A protein surface that mixes carboxylates with aromatic and aliphatic side chains poses a double problem: a binder must cover the nonpolar groups without burying charges that have no partner. The site considered here, on a Bro-N domain-containing protein from Bacillales, was such a surface, and the binder was a nanobody. All structures and outcomes were computed, and none was tested experimentally.

Target sequence: MAAEQRLSQVLTKKLGYYVPISEIGYETIWFMKDEVDNKLIPPQIIEHLAQPIIANSASFTDADGNYYLVIIIEIGLPEPYEVWLVNDEIVSDFLGDVD

Starting nanobody: QLQLVESGGGLVQPGGSLRLSCAASLFHFSIYAMAWVRQPHGKGLEYIATISSTGSSTWYSDSVKGRFTISRDNAKNTLYLQMNSLKPEDTAMYYCAKTLTYERGEESISYKGQGTQVTVSS

Predicted structure:
């Protein structure tokens, strides 16, 4: 699933209103393996990836100024790796609040 | 609503020094490679220095290598350019740029600030 679709679906449920893809910024980010923050991408994920690491990101800022970001790595992995950030902080169980 | 705000430009004599700062906000500064690019009046953009997201790798154009130093402080969301031994040909508008890689290419720049003017003149 594309990163902007993923963010739209999750945020629509968490925020209680429709977040359209047209309001979502997205970028492809290229990380060098020895230059990535290991809190963001753990070493056990990195060790199996080719260089550069190709990551897709999607972001949205809500009306209250909260900033949401998902980073997804698919290329080189059997299952996608994703990490969620809210206001610059990684939220390890972000999806756990989505009913 | 991402912001990059450059400061520290001004008028300086040849051989002088300046330190540029770029305050970043409303994005996750520490995950992006960053660059300083400059534009002399009436000319195109020139990459002058790049730095990886962690600060571990840097690159300099031949025109500034040995004179300029790029650095970053991820705890303060700030990018820096120390400019020493300034020459009249360094006169330009200097821009902080958020990039998608540490590699140089116009396609790598995702956002560029408003710039700060550096003028090197007697």
């Amino acid at each position: 699933m594309a990163a902007e679709q993923r963010l739209s679906q999750v945020l629509t449920k968490k925020l209680g209103y429709y977040v359209p893809i047209s309001e979502i910024g997205y970028e492809t980010i290229w990380f060098m393996k020895d230059e990535v923050d290991n809190k963001l991408i753990p070493p056990q994920i990195i060790e199996h990836l080719a260089q550069p690491i190709i990551a897709n990101s999607a972001s949205f800022t809500d009306a209250d100024g909260n900033y949401y970001l998902v980073i997804i790595i698919e290329i080189g992995l059997p299952e996608p790796y994703e990490v969620w950030l809210v206001n610059d902080e990684i939220v390890s169980d972000f999806l756990g609040d989505v009913d | 609503q991402l912001q990059l705000v450059e400061s520290g430009g001004g008028l300086v004599q040849p051989g002088g020094s300046l330190r540029l700062s770029c305050a970043a906000s409303l994005f996750h500064f520490s995950i992006y490679a960053m660059a300083w690019v400059r534009q002399p009046h009436g000319k195109g953009l020139e990459y002058i220095a790049t730095i990886s997201s962690t600060g571990s790798s840097t690159w300099y154009s031949d025109s500034v290598k040995g004179r300029f130093t790029i650095s970053r402080d991820n705890a303060k969301n700030t990018l820096y350019l120390q400019m020493n031994s300034l020459k009249p040909e360094d006169t330009a508008m200097y821009y902080c740029a958020k990039t998608l890689t540490y590699e140089r290419g116009e396609e790598s720049i995702s956002y560029k600030g408003q710039g700060t003017q550096v003028t090197v003149s007697s």

Numbering is sequential along each chain and follows no antibody scheme. Residues belong to the nanobody unless assigned to the target. Each mutant was made from the best design so far, the incumbent, and compared with it.

## Mutant 1: positions 52 and 53

With Ser52 to Tyr and Ser53 to His in the second binding loop, CDR2, the mutant was expected to be a much stronger binder and became the incumbent. Both serines had contacted target Glu35. Tyr52 still did, and also packed against target Met32 and hydrogen-bonded to its backbone. His53 exchanged a hydrogen bond for packing against target Phe31, Val36 and Asp37. Elsewhere, Glu103 reached target Trp30, while His28 lost its bond to the target's Asp88 side chain. Broader coverage probably explained the gain.

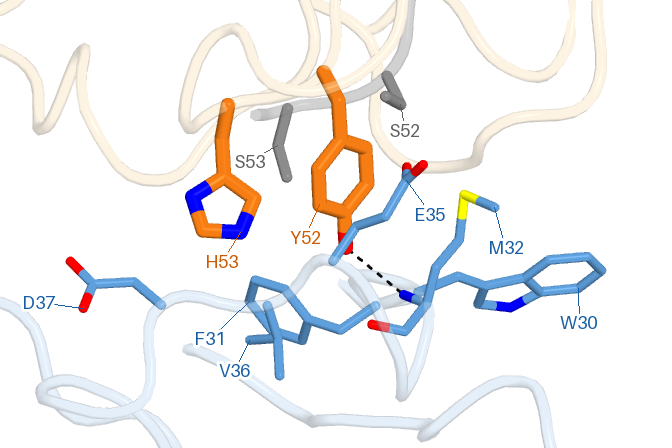
Ser52 to Tyr and Ser53 to His near target Phe31, Met32, Glu35 and Asp37, with old side chains gray, new ones orange and target residues blue. Dashes in these pictures mark polar contacts in a single prediction; the discussion ignores those that don't recur across predictions.

## Mutant 2: positions 28, 31 and 53

His28 to Ser and Ile31 to Val in CDR1, with His53 to Ser, were expected to give a much weaker binder. Ser28 scarcely reached target Tyr67, Leu69, Leu85 and Asp88, which histidine had covered, and residue 31 shifted from target Leu40 to Ile71. Ser53 regained its bond to the target's Glu35 backbone but surrendered the histidine's packing, while Tyr52 left target Met32. Any of these changes could have contributed.

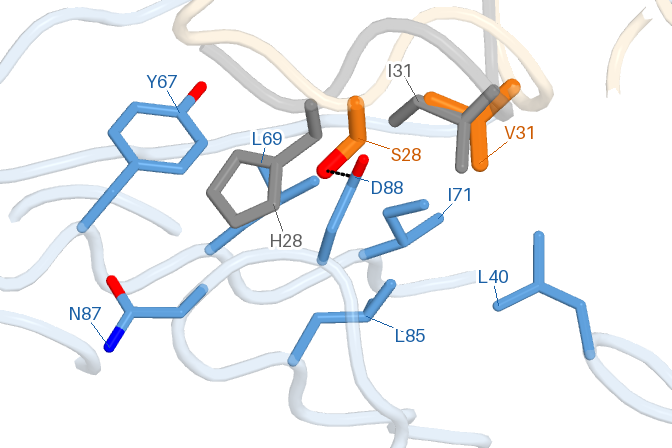
His28 to Ser and Ile31 to Val, with target Leu40, Tyr67, Leu69, Ile71 and Asp88.

## Mutant 3: positions 57, 101 and 102

A much weaker binder was expected from Ser57 to Tyr in CDR2 with Thr101 to Ile and Tyr102 to Met in CDR3. Ser57 had hydrogen-bonded to target Glu35, Thr101 had rested on target Trp30, and Tyr102 had spanned target Trp30, Met32 and Pro52. The mutant could not be placed reliably, so its contacts offered no explanation.

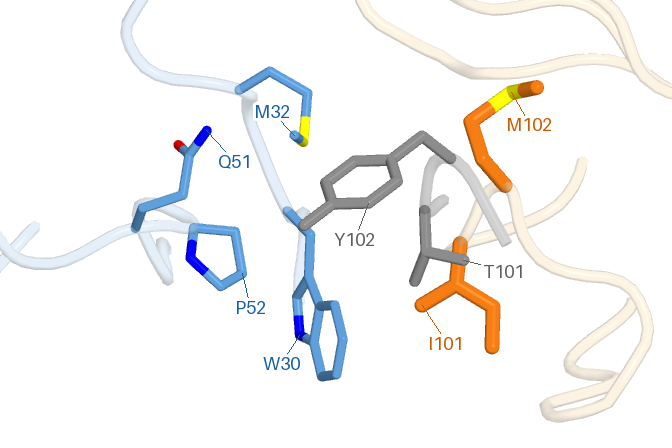
Tyr102 to Met and Thr101 to Ile beside target Trp30, Met32 and Pro52.

## Mutant 4: positions 29, 53 and 101

Phe29 to Tyr, His53 to Met and Thr101 to Val, one substitution per loop, were expected to make a far weaker binder. Residue 29 still grazed target Asp88, and residue 101 still lay against target Trp30. Met53 kept target Phe31 but lost Val36 and Asp37, suggesting that a flexible thioether replaced the polar ring poorly. Thr54, Tyr102 and Glu103 also lost packing.

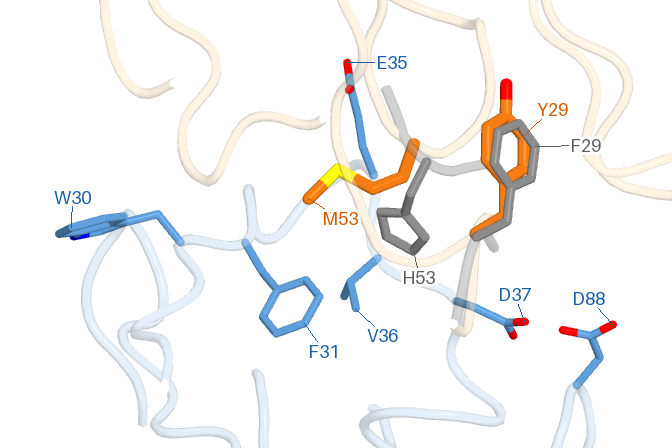
His53 to Met and Phe29 to Tyr, with target Phe31, Val36, Asp37 and Asp88.

## Mutant 5: positions 28 and 52

The mutant carrying His28 to Ser and Tyr52 to Ser was expected to be a stronger binder and replaced the incumbent. Each serine covered less than the ring before it: Ser28 packed only against target Asp88, and Ser52 only against target Glu35. However, new hydrogen bonds joined the Phe29 backbone to target Asp88 and His53 to the target's Asp37 backbone. Smaller side chains may have let neighboring residues settle. Evidently, the first mutant's advantage could survive without Tyr52.

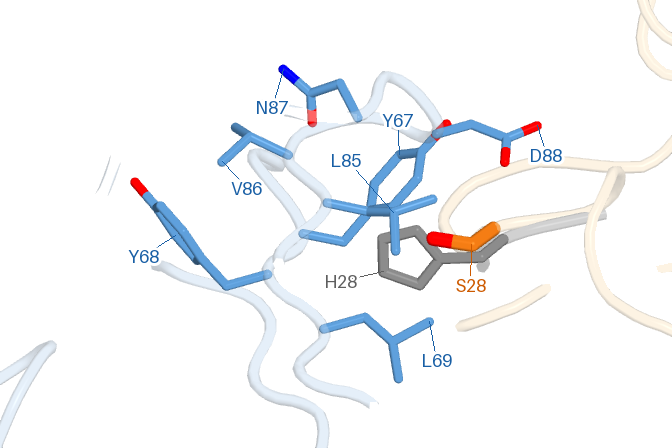
His28 to Ser among target Tyr67, Leu69, Leu85 and Asp88.

## Mutant 6: positions 26 and 30

After Leu26 to Gly and Ser30 to His in CDR1, the nanobody was expected to be a much weaker binder. Glycine removed the packing against target Gly65. Ser30 had bonded to target Asp88 through both backbone and hydroxyl, whereas His30 only brushed target Leu85 and Asp88. Ser28 gained a bond to that aspartate, but Phe29 lost one. The loop probably held the carboxylate less well.

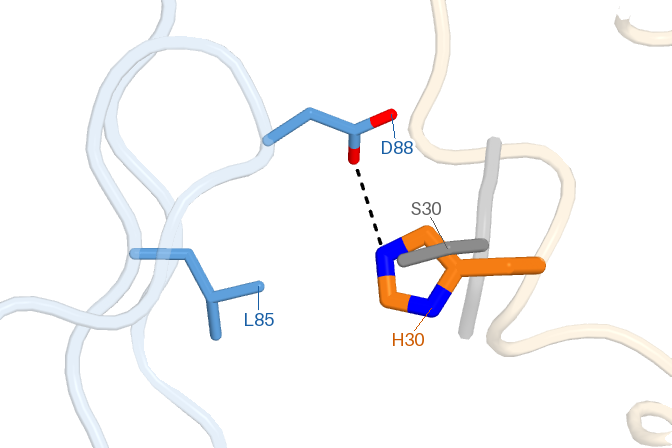
Ser30 to His next to target Leu85 and Asp88.

## Mutant 7: positions 53 and 57

His53 to Asn and Ser57 to Asn were expected to yield a far weaker binder. Asn57 preserved the hydrogen bond to target Glu35, but Asn53 made only glancing contact where histidine had covered target Phe31, Val36 and Asp37. The backbones of Phe29 and Ser30 also released target Asp88. New hydrogen bonds from Ser28 and Ser52 apparently did not compensate, and polarity alone seemed insufficient at position 53.

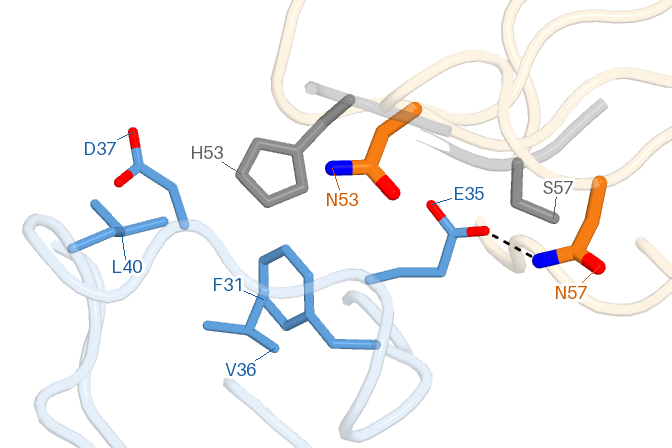
His53 to Asn and Ser57 to Asn, with target Phe31, Glu35, Val36 and Asp37.

## Mutant 8: positions 27 and 28

The adjacent CDR1 substitutions Phe27 to Tyr and Ser28 to Asn were expected to produce a much weaker binder. Phe27 had only skimmed target Tyr67, and Ser28 had lain against target Asp88. No dependable binding geometry emerged, and these modest contacts did not explain so large an effect.

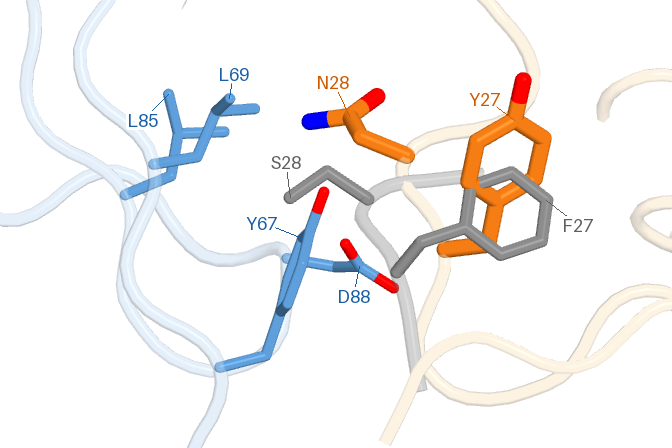
Ser28 to Asn and Phe27 to Tyr near target Tyr67, Leu69 and Asp88.

## Mutant 9: positions 54 and 102

With Thr54 to Lys and Tyr102 to Ile, a much weaker binder was expected. Thr54 had packed against target Asp37, and Tyr102 against target Trp30 and Met32. Lysine might seem suited to an acidic neighbor, but the mutant's placement was too uncertain to show a salt bridge. Losing the aromatic ring may have outweighed any attraction, or lysine itself may have fitted poorly.

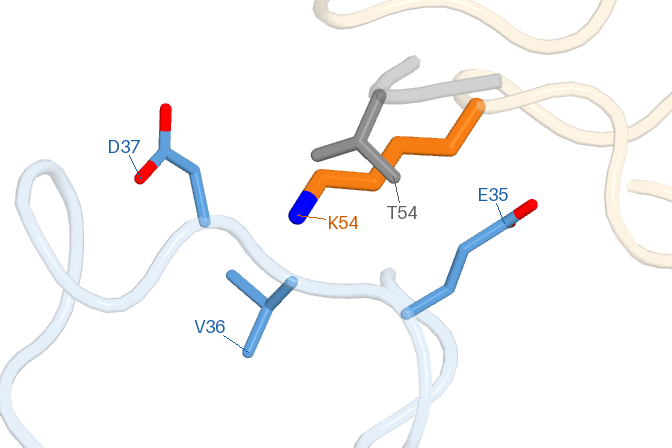
Thr54 to Lys beside target Glu35, Val36 and Asp37.

## Mutant 10: positions 28 and 53

Ser28 to Phe combined with His53 to Ser was expected to give a far weaker binder. Phe28 spread across target Tyr67, Leu69 and Leu85 through Asp88, but the hydrogen bonds from Phe29 and Ser30 to that aspartate disappeared. Ser53 again replaced the histidine's contacts with a bond to the target's Glu35 backbone. Added nonpolar coverage apparently could not repay these losses.

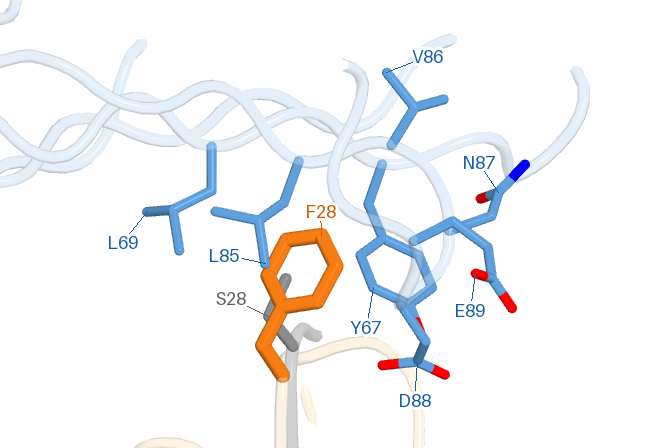
Ser28 to Phe among target Tyr67, Leu69, Leu85 and Asp88.

## Mutant 11: positions 29, 31 and 53

The mutant bearing Phe29 to Tyr, Ile31 to Val and His53 to Ser was expected to be a much weaker binder. In the incumbent, the Phe29 backbone bonded to target Asp88, Ile31 touched target Leu40 and Leu69, and His53 covered target Phe31, Val36 and Asp37. No trustworthy complex was obtained for comparison. Earlier mutants cast suspicion on the loss of His53, without isolating it.

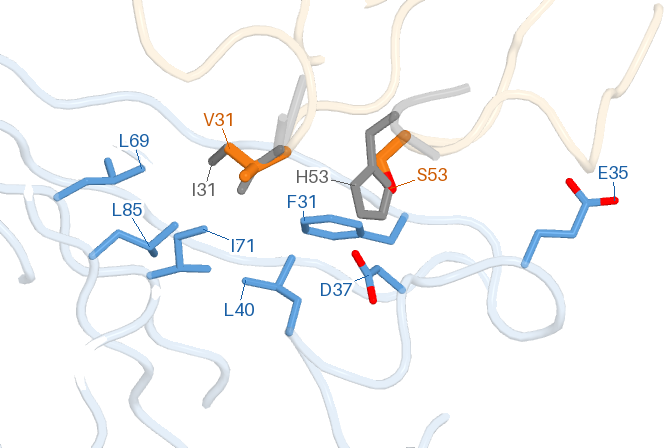
Ile31 to Val and His53 to Ser, with target Phe31, Asp37, Leu40 and Leu69.

## Mutant 12: positions 28, 32 and 102

A far weaker binder was expected from Ser28 to Asn, Tyr32 to His and Tyr102 to Phe. Tyr32, late in CDR1, had hydrogen-bonded to target Glu27 while packing against target Ile29, a span that histidine might not cover. Ser28 had met target Asp88, and Tyr102 target Trp30 and Met32. With the mutant's orientation unresolved, whether phenylalanine could serve at position 102 remained open.

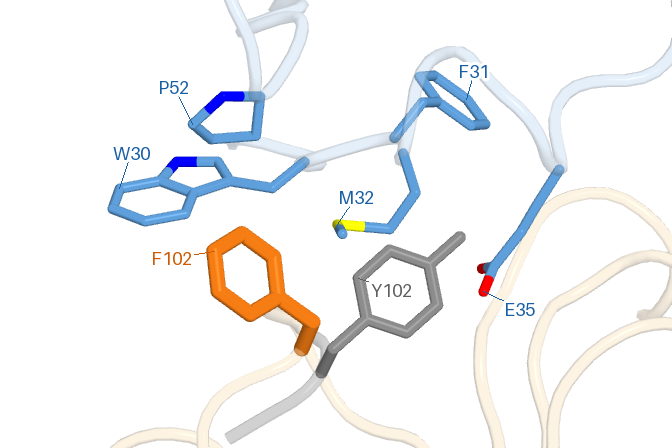
Tyr102 to Phe near target Trp30, Met32 and Pro52.

## Mutant 13: positions 30 and 100

Ser30 to Gly and Leu100 to Ile were expected to make the nanobody a much weaker binder. Gly30 kept no lasting contact, and both it and Phe29 lost their bonds to target Asp88. In CDR3, Ile100 retained the main-chain hydrogen bond with target Trp30 but no longer packed against target Glu27. A more flexible CDR1 and the altered branching of residue 100 were both plausible causes.

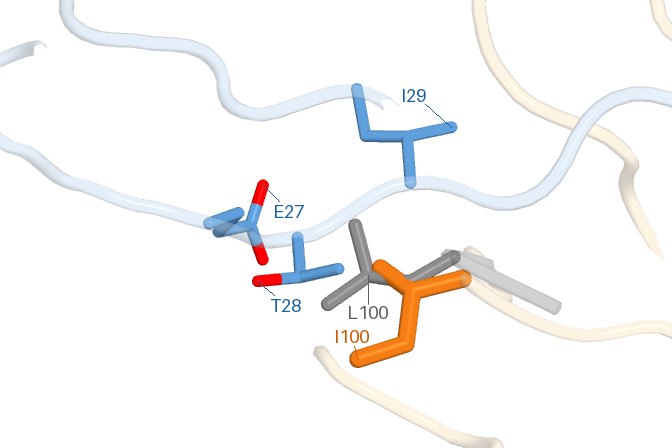
Leu100 to Ile alongside target Glu27, Thr28 and Ile29.

## Mutant 14: positions 30 and 102

Pairing Ser30 to Tyr with Tyr102 to Val was expected to yield a much weaker binder. The first put a bulky ring where a small hydroxyl had bonded to target Asp88, and the second removed a ring from target Trp30 and Met32. Either size mismatch might have mattered, but the modelled complex was too uncertain to tell.

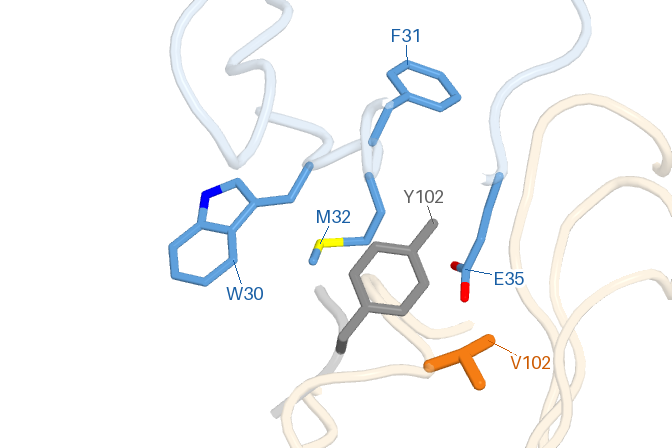
Tyr102 to Val, with the mutant laid onto the incumbent's pose, near target Trp30 and Met32.

## Mutant 15: positions 29, 31 and 105

With Phe29 to Tyr, Ile31 to Val and Gly105 to Thr, the mutant was expected to be a stronger binder and became the incumbent. Where Ile31 had touched target Leu40 and Leu69, Val31 met Phe31, Leu69 and Ile71 on the target's strands. Ser28 also reached target Leu69. Residue 29 lost its backbone bond to target Asp88, and residue 105 in CDR3 made no steady contact before or after.

Better nonpolar fit was a plausible cause, although no substitution was isolated. Mutant 11 had shared Tyr29 and Val31, so its different outcome pointed to its loss of His53, its lack of Thr105, or both.

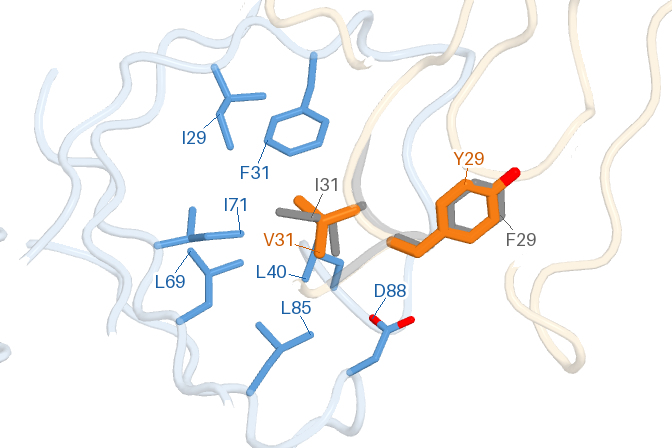
Ile31 to Val and Phe29 to Tyr, with target Phe31, Leu40, Leu69, Ile71 and Asp88.

## Mutant 16: positions 98 and 110

Lys98 to Ser and Ser110 to Gly, at opposite ends of CDR3, were expected to give a far weaker binder. Both original residues had engaged target Glu27, lysine through a salt bridge and serine through a hydrogen bond. The mutant had no reliable placement, but depriving this carboxylate of its partners was a likely cause.

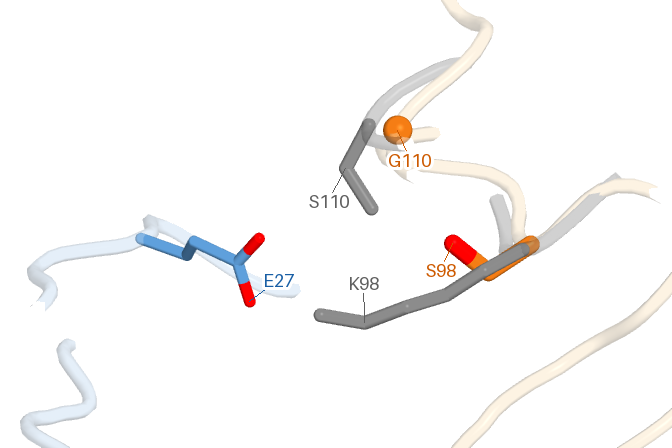
Lys98 to Ser and Ser110 to Gly, with the mutant laid onto the incumbent's pose, beside target Glu27.

## The resulting interface

Mutant 15 was the best design overall and was expected to be a much stronger binder than the starting nanobody. It carried His28 to Ser, Phe29 to Tyr, Ile31 to Val, Ser53 to His and Gly105 to Thr.

Final sequence: QLQLVESGGGLVQPGGSLRLSCAASLFSYSVYAMAWVRQPHGKGLEYIATISHTGSSTWYSDSVKGRFTISRDNAKNTLYLQMNSLKPEDTAMYYCAKTLTYERTEESISYKGQGTQVTVSS

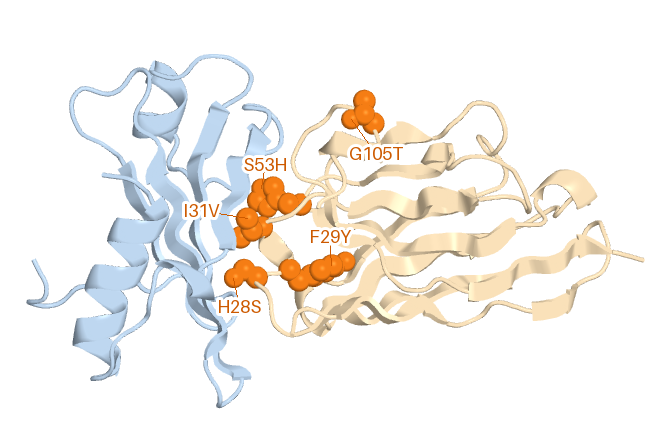
The whole final complex, with the target pale blue, the nanobody pale orange and side chains that differ from the start as orange spheres.

Because substitutions came in groups, preferences at single positions remained inferences. The predictions favored polar partners for the target's carboxylates: Tyr32, Lys98 and Ser110 for target Glu27, Ser57 for target Glu35, and Ser30 for target Asp88. Between these, they favored a compact nonpolar residue at 31 against target Phe31, Leu69 and Ile71, with Leu100, Thr101 and aromatic Tyr102 along the target strand bearing Trp30. At 53 they favored histidine, which combined packing against target Phe31, Val36 and Asp37 with a hydrogen bond to the target backbone.

The changes to avoid were those recurring in mutants expected to be much weaker: replacing His53, Tyr102 or Ser30, or putting asparagine at 28. Stripping partners from target Glu27 was also disfavored. Bulk alone was no advantage, since the predictions preferred serines at 28 and 52 together over rings that covered more of the target.